Researcher: The target is a DUF1266 domain-containing protein from Marinobacter: MTDFALTEEQRQWLFGLSSPMVAINVDAEASYLEPAMWPDHKTPEFLALEDSWGISNRDDLLSTVAQMTDDGHATSIPTDYWRWPQQTPSERAQARACPDPEPQHLLETFVDRTAVLTGQGGIRAWDLARMGFLLRSGYFLSYLDEAEMLHLHLQLALRARYWYQSWDQYLAGFLCGRLLWRTLNCDSADEVAELLLGNAAQEWLEPLFRELNTAFTNPANSLPWDLELPHSERPDSLPEMLT

The starting nanobody, numbered sequentially rather than by an antibody scheme, is: QVQLQESGGGLVQAGGSLTLSCAVSGLKLSTNRVGWFRQAPGKEREFVAAIYVRFGITYYTDSVKGRFTISRDNAKNTVFLQMNSLKPEDTAVYYCAAPRNEFPGLYSNEKIYKYWGQGTQVTVSS

Computed backbone of the complex, before any changes:
């Protein structure tokens, strides 16, 4: 038993951090509000955690969350959102004026166009939302109990509030991160340009953006970003992580 | 359809150098990650180095930092591992590997790598 207790609004707020992953999975019956994310009648085999994430047990899950929460795609895809607020208008204009862009220059152009939306947190939300997805999926698969899942979610919330000032910034960070992640499979600079700066971006993101903004059960649509969250003591069953 | 083939292994004296090659076919190398792993006799396979092929971002396990360099040649669909200042403890079968899908997990987690080469032996004599 823990002394730790969350109100219903606090629990919902935490699940808002993985709401973009719910939106991607609504056709598979993912729920914004269910702690385990999926209904009980789903079978564990439909989750492709081993194939996609290399996660086949609790230790794999914990190792992945422990490392990728702070050292995921936000650090491995070379974007400089943290630098954008300090650039002068001339510096930004120079970054845009490239007649024959290399893939890295295309990423820099994308950052310049989107940094006002994400703030300095950039694509950190892409990692945080996916870690929230892994925590709720781990609970579904019985790799974690509820207290462990909620404790680790609070550690994600501390990071989300460190990087972002609003649900809008957080969700923009996720959408930008998803698009940048897709460039990892592009074969040429032309494909990167089409994906990041052309019509493919709209086709890829529009259904997700519409779901996120219209789902009335999505906590990000109803709860304030600055909702008070409690401190959580680490359950004895959980190793020290995400301090 | 996807194939990875290592080459360049052999016997070398401590302090020497070798360059391993990983030729990749059937995969879009220019947009994906390639990793090198190694397995010493009686030991578990361990991560050595990885590269995000498009952006040239590299990762190394601590024991090889400063001695090994991973690189690529997009025109030849080939990834290289330059191994300098070799030590007897670097003796192992070296494998290159690539993930299959768009959700790569932790770059050092061998379970995300779905395509593997046959391996090439590196032996470092003292």
């Amino acid at each position: 038993m823990t002394d730790f207790a969350l109100t219903e609004e606090q629990r919902q707020w935490l699940f808002g951090l993985s709401s973009p992953m719910v939106a991607i999975n609504v056709d598979a019956e993912a729920s914004y509000l269910e702690p385990a994310m999926w209904p009980d009648h789903k079978t564990p085999e439909f989750l492709a955690l081993e194939d996609s994430w290399g996660i086949s047990n609790r230790d794999d899950l914990l190792s992945t969350v422990a490392q990728m929460t702070d050292d995921g795609h936000a650090t491995s895809i070379p974007t400089d959102y943290w630098r954008w607020p300090q650039q002068t208008p001339s510096e930004r204009a120079q970054a845009r004026a490239c007649p024959d862009p290399e893939p890295q220059h295309l990423l820099e152009t994308f950052v310049d166009r989107t940094a006002v939306l994400t703030g300095q947190g950039g694509i950190r939300a892409w990692d945080l939302a996916r870690m929230g997805f892994l925590l709720r999926s781990g609970y579904f698969l019985s790799y974690l109990d509820e207290a462990e899942m909620l404790h680790l979610h609070l550690q994600l919330a501390l990071r989300a509030r460190y990087w972002y000032q609003s649900w809008d910034q957080y969700l923009a960070g996720f959408l930008c991160g998803r698009l940048l992640w897709r460039t990892l499979n592009c074969d040429s600079a032309d494909e990167v340009a089409e994906l990041l700066l052309g019509n493919a971006a709209q086709e890829w993101l529009e259904p997700l953006f519409r779901e996120l903004n219209t789902a009335f059960t999505n906590p990000a649509n109803s709860l304030p970003w600055d909702l008070e969250l409690p401190h959580s003591e680490r359950p004895d069953s959980l190793p020290e992580m995400l301090t | 359809q996807v194939q990875l083939q290592e080459s360049g292994g052999g016997l070398v004296q401590a302090g020497g150098s070798l360059t391993l090659s990983c030729a990749v076919s059937g995969l879009k190398l220019s947009t994906n990650r390639v990793g090198w792993f190694r397995q010493a006799p009686g030991k578990e396979r361990e991560f050595v180095a990885a590269i995000y092929v498009r952006f040239g971002i590299t990762y190394y396990t601590d024991s090889v930092k400063g001695r090994f360099t991973i690189s690529r040649d997009n025109a030849k669909n080939t990834v290289f591992l330059q191994m300098n200042s070799l030590k007897p403890e670097d003796t192992a079968v070296y494998y290159c590997a690539a993930p299959r899908n768009e959700f790569p997990g932790l770059y050092s987690n061998e379970k995300i790598y779905k395509y593997w080469g046959q391996g090439t032996q590196v032996t470092v004599s003292s």

Modeller: Every structure and binding outcome we discuss is computed, not measured.

Researcher: What does the nanobody mutation N32→D do?

Modeller: Predicted binding is about the same, so the starting design stays. In CDR1, N32 only grazes the target's N185, and aspartate finds no lasting partner for its charge.

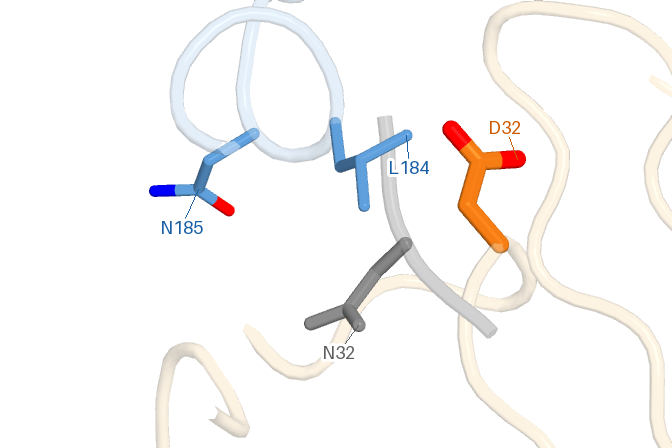
N32→D near target L184 and N185, with the old side chain gray, the new one orange and target residues blue. These views use one predicted model apiece and draw its polar contacts as dashes; the text counts only contacts that most of the models share.

Researcher: What about N32→T/G105→W/K114→E?

Modeller: That design is predicted to bind far more weakly, and cannot be placed reliably on the target. In the starting CDR3, G105 lies against the target's S52, W53 and M68, where tryptophan probably lacks room. K114 forms a salt bridge with the target's D51, which glutamate could repel.

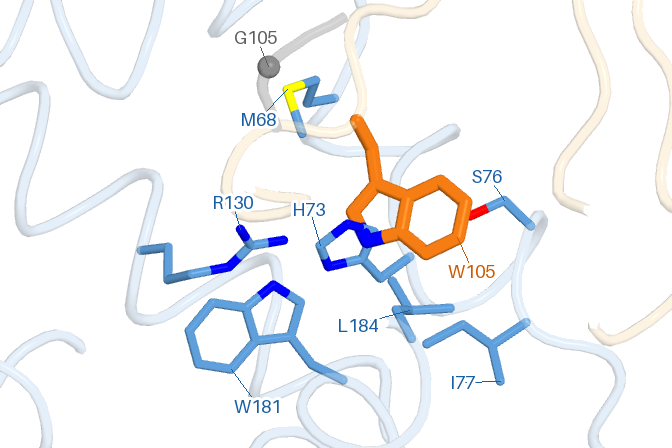
G105→W laid onto the earlier pose, near target M68, H73, R130 and W181.

Researcher: And F55→L/R100→L?

Modeller: Predicted binding hardly changes, so neither is kept. In CDR2, F55 rests against the target's P78 and L107, while leucine meets its P103, exchanging one nonpolar contact surface for another. Position 100 in CDR3 has no steady contact either way.

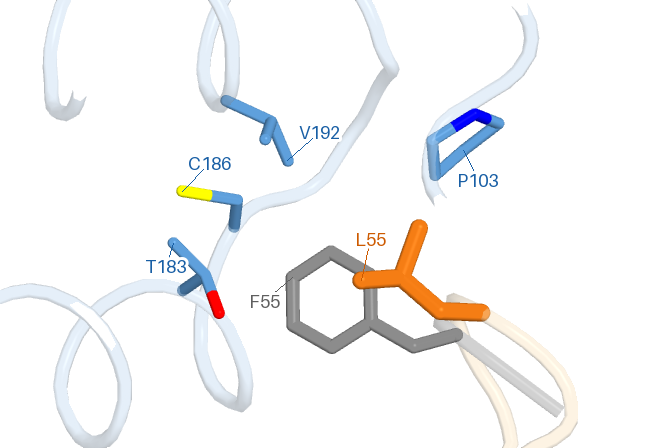
F55→L near target P103 and V192, with the old binder laid onto the new pose.

Researcher: How does R54→I/P104→Q fare?

Modeller: It is predicted to bind more tightly and becomes the best design so far. In CDR2, I54 gives up arginine's hydrogen bonds to the target backbone, but keeps target S188 and V192 and adds P103. In CDR3, proline made only glancing contacts. Q104 nestles against target W53 and W181, hydrogen-bonds to R130, and pairs backbones with S52, perhaps using the backbone NH that proline lacks. Either mutation could be responsible.

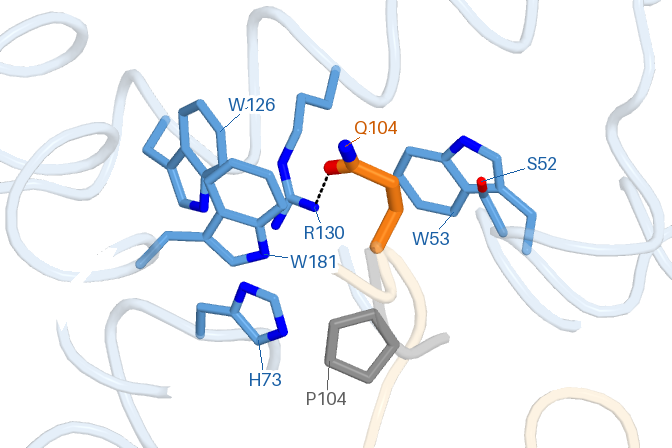
P104→Q among target S52, W53, R130 and W181.

Researcher: What does F103→V do on top of that?

Modeller: Tighter binding is predicted, and it carries forward. Both CDR3 residues hydrogen-bond through their backbone to the target's W181, so the direct contact doesn't explain the gain. The smaller side chain may let the binder settle differently: I54 now also meets target C186 and D187.

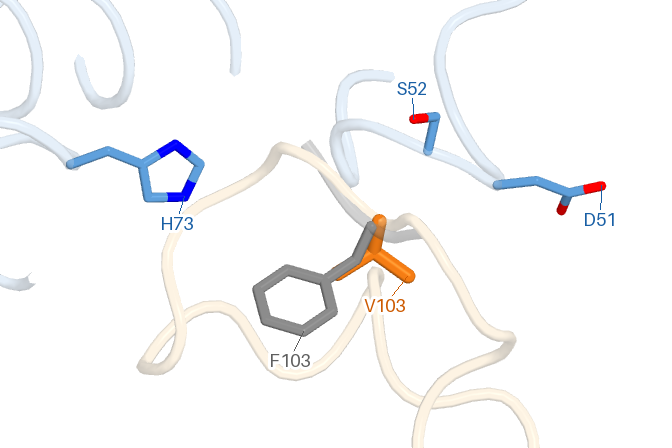
F103→V near target D51, S52 and H73.

Researcher: And E102→I?

Modeller: This design is predicted to bind more weakly, so E102 stays. Isoleucine still touches the target's W181 and adds N185, but cannot make glutamate's salt bridge to R182. This CDR3 position seems to prefer an acidic group.

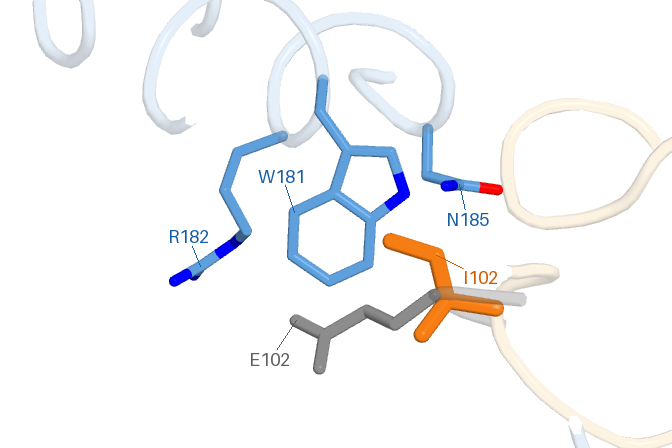
E102→I beside target W181, R182 and N185.

Researcher: What happens with S30→N/T31→R?

Modeller: Predicted binding stays level, and the pair is left out. Neither CDR1 position had a steady partner. Now N30 hydrogen-bonds to the backbone of the target's D187, and R31 pairs with its charge. Hydrogen bonds lost from the binder's N32 and K111 may offset this.

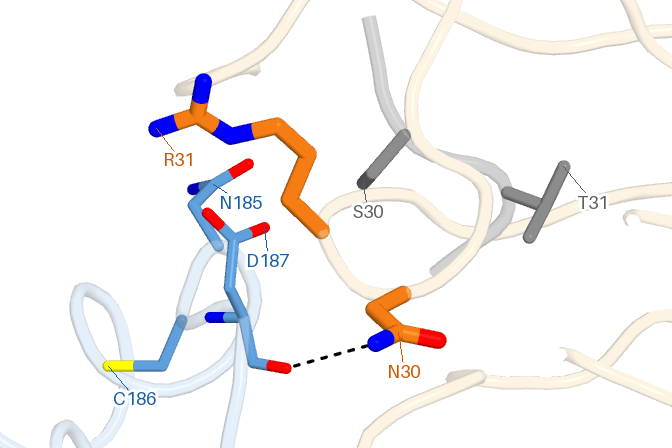
S30→N/T31→R near target N185, C186 and D187, with the old binder laid onto the new pose.

Researcher: How about E102→G/Q104→F?

Modeller: Much weaker binding is predicted. Glycine forfeits the salt bridge to the target's R182 and may loosen the loop. F104 still lies against target W53 and W181, but its ring cannot replace glutamine's side-chain hydrogen bond to R130. Both polar losses may contribute.

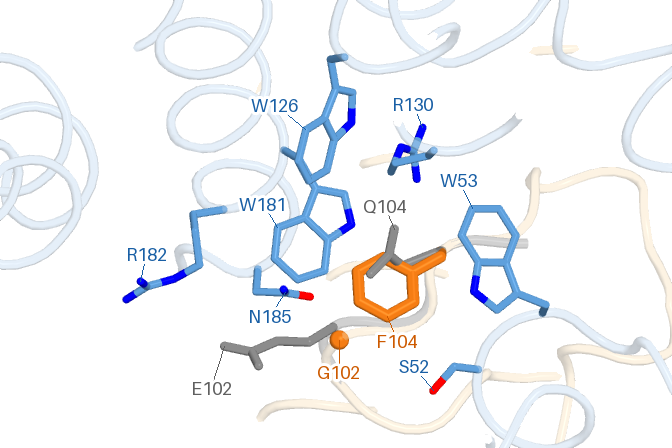
E102→G/Q104→F among target W53, R130, W181 and R182.

Researcher: And I54→M/Q104→V/G105→Q?

Modeller: It is predicted to bind more weakly than the best design so far. Methionine retains much of isoleucine's packing, but positions 104 and 105 both lose their backbone pairing with the target's S52. Q105 makes new hydrogen bonds to target W53, T64 and H73, which apparently don't compensate.

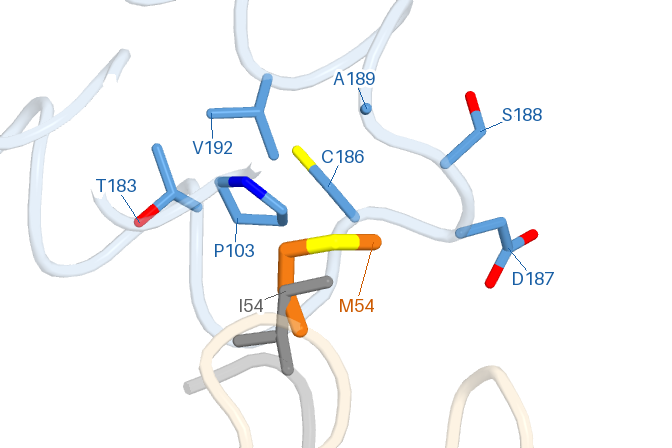
I54→M near target P103, C186, S188 and V192.

Researcher: What does I57→V/Y107→F give?

Modeller: The prediction is weaker binding, for reasons the contacts leave unclear. In CDR2, the shorter valine still touches the target's P78. In CDR3, F107 meets the target's H73, whereas tyrosine had no steady partner.

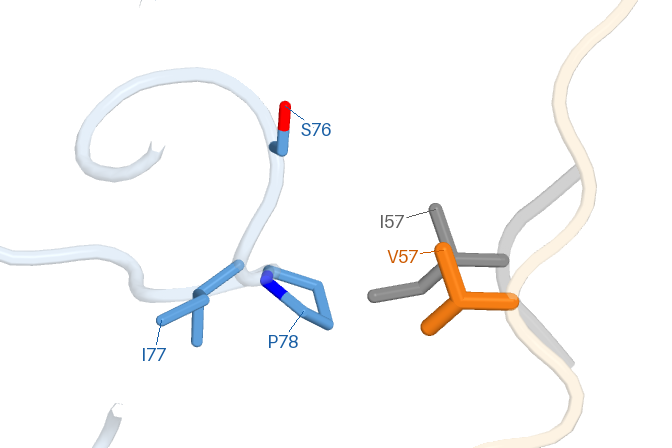
I57→V beside target S76, I77 and P78.

Researcher: What about E102→D/S108→N?

Modeller: This pair is predicted to bind more tightly, and both are kept. The shorter aspartate stays against the target's W181, trading the R182 salt bridge for hydrogen bonds to N185. Also in CDR3, N108 hydrogen-bonds to the target's Q67, which serine only brushed. Either length change may position a polar group better.

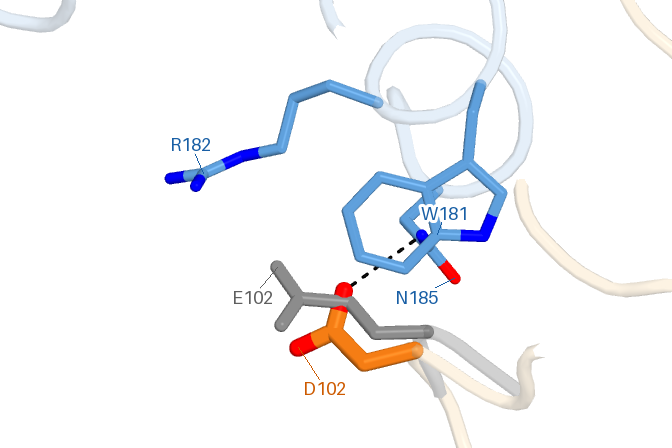
E102→D beside target W181, R182 and N185.

Researcher: And D102→H/G105→V?

Modeller: Binding is predicted to be far weaker. Histidine loses aspartate's hydrogen bonds to the target's N185. V105 touches target W53 and M68 but loses glycine's backbone bond to S52, suggesting that a branched side chain displaces the loop.

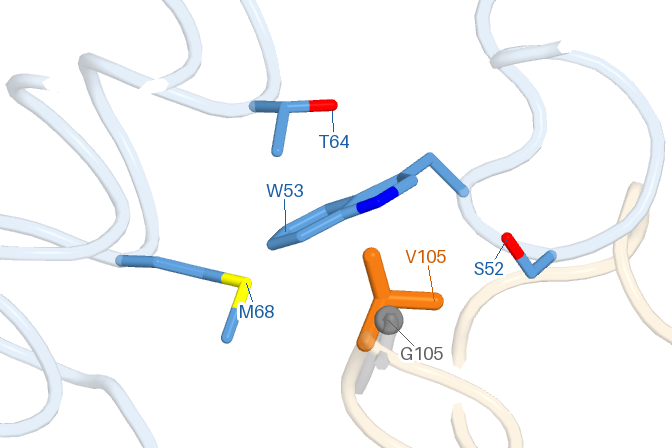
G105→V among target S52, W53, T64 and M68.

Researcher: How does T31→N/G105→E compare?

Modeller: It too is predicted to bind much more weakly than the best design so far. Position 31 loses only a faint contact with the target's L184. E105 hydrogen-bonds to target T64, but the S52 backbone bond goes, as do hydrogen bonds from the binder's D102, N108 and N109. That suggests a disturbance across CDR3.

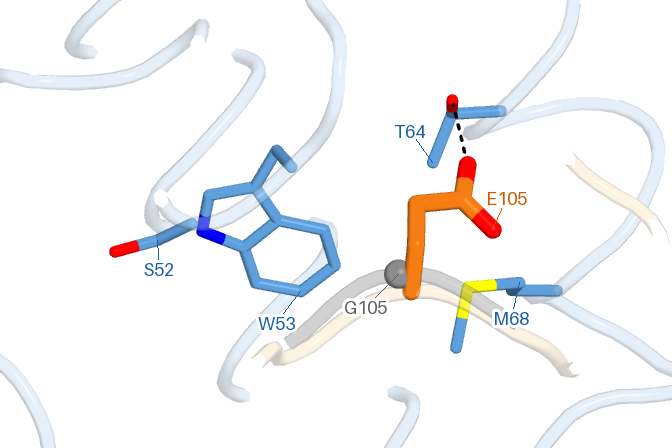
G105→E among target S52, W53, T64 and M68.

Researcher: What happens with F55→L/L106→G?

Modeller: Weaker binding is predicted. F55 spanned the target's P103, L107, T183 and V192, while leucine keeps only V192. In CDR3, glycine removes the side chain that covered target Q67, M68 and G72. Lost nonpolar packing is a plausible cause at either site, though F55→L was tolerated in an earlier combination.

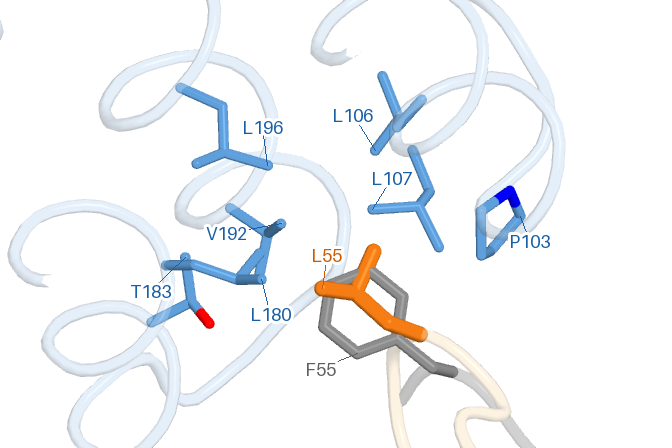
F55→L near target P103, L107, T183 and V192.

Researcher: And K28→T/S30→N/T31→R?

Modeller: This design is predicted to bind more tightly and becomes the best design so far. In CDR1, T28 drops lysine's salt bridge to the target's D187, and position 31 shifts from grazing target L184 to grazing D187. Where serine barely reached the target, N30 hydrogen-bonds to its N185 and L184 backbone, which may help. S30→N/T31→R was neutral earlier, but CDR3 differed then, so K28→T cannot take sole credit.

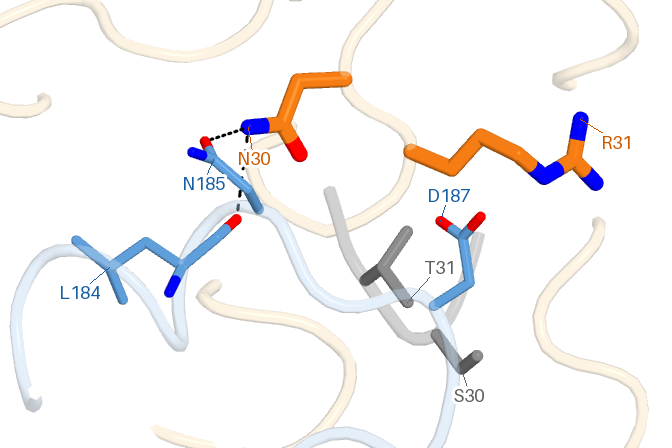
S30→N/T31→R near target L184, N185 and D187, with the old binder laid onto the new pose.

Researcher: What about N32→L/Y52→R/F55→L?

Modeller: Predicted binding weakens sharply. L32 cannot reproduce asparagine's hydrogen bonds to the target backbone at T183 and L184, and L55 retains only target P103 from phenylalanine's patch. In CDR2, R52 keeps tyrosine's contact with target L184 and adds hydrogen bonds to L180 and T183, apparently too little in return.

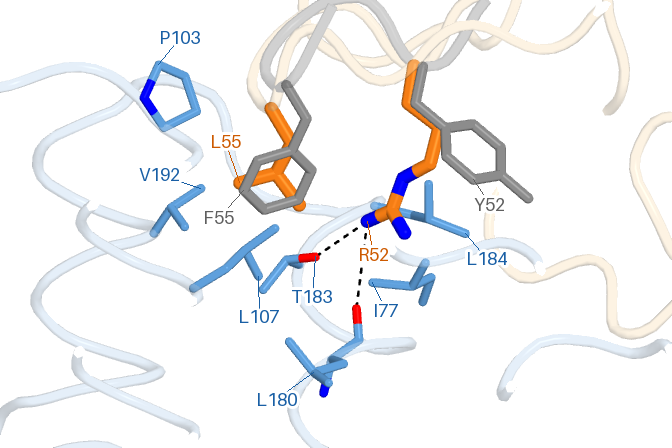
Y52→R/F55→L near target P103, L180, T183 and L184.

Researcher: And Y52→L/D102→P/N109→H?

Modeller: That design is predicted to bind far more weakly. L52 scarcely reaches the target's L184, where tyrosine rested. Proline loses aspartate's hydrogen bonds to target N185 and its salt bridge to R182, which is present in the best design so far. In CDR3, H109 touches target T64 instead of hydrogen-bonding to the W53 backbone. Any of these losses could matter.

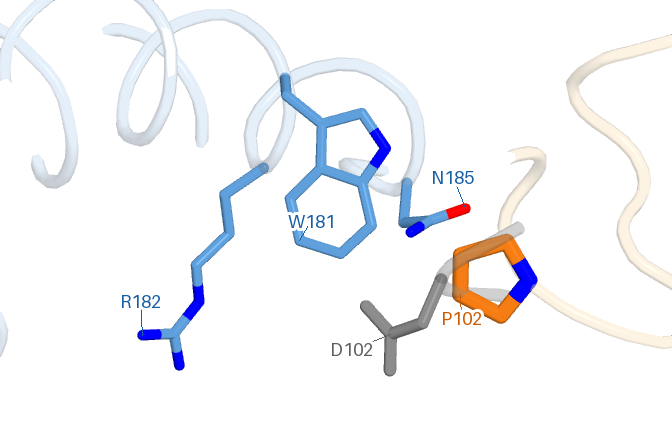
D102→P beside target W181, R182 and N185.

Researcher: Which design is best overall?

Modeller: The one carrying K28→T/S30→N/T31→R/R54→I/E102→D/F103→V/P104→Q/S108→N, which has a confidently modelled interface and is predicted to bind far more tightly than the start. Its sequence is: QVQLQESGGGLVQAGGSLTLSCAVSGLTLNRNRVGWFRQAPGKEREFVAAIYVIFGITYYTDSVKGRFTISRDNAKNTVFLQMNSLKPEDTAVYYCAAPRNDVQGLYNNEKIYKYWGQGTQVTVSS

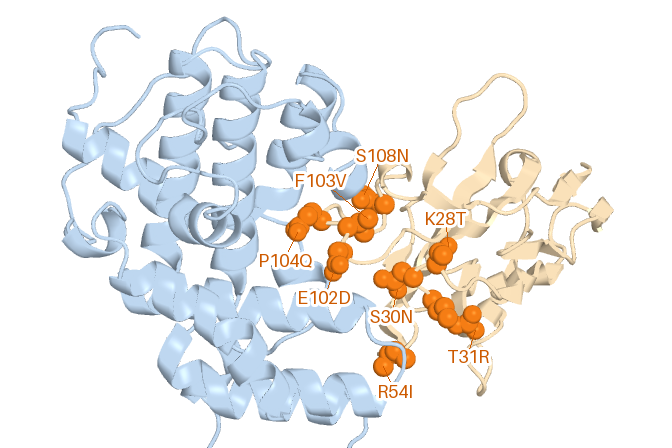
The final complex, with the target pale blue, the binder pale orange and side chains that differ from the start as orange spheres.

Researcher: What does this target want from a binder?

Modeller: The predictions favor a close-fitting CDR3. They suit an acid at 102 facing target R182 and N185, valine over phenylalanine at 103, and glutamine at 104 lying against target W53 and W181 while reaching R130. Glycine at 105 appears to preserve backbone pairing with target S52. Beyond it, the favored design has leucine at 106 against target M68, and asparagines at 108 and 109 hydrogen-bonding to target Q67 and W53.

In CDR2, they favor nonpolar or aromatic side chains, with Y52, I54, F55 and I57 covering the target's P78, P103, L107, L184 and V192. In CDR1, they favor asparagines at 30 and 32 for hydrogen bonds to the target's T183–N185 stretch.

They argue against enlarging 105, removing the acid at 102, or shrinking 55 and 106 together. Most mutations came in groups, so these preferences are largely inferred, and a new contact alone often fails to bring tighter predicted binding.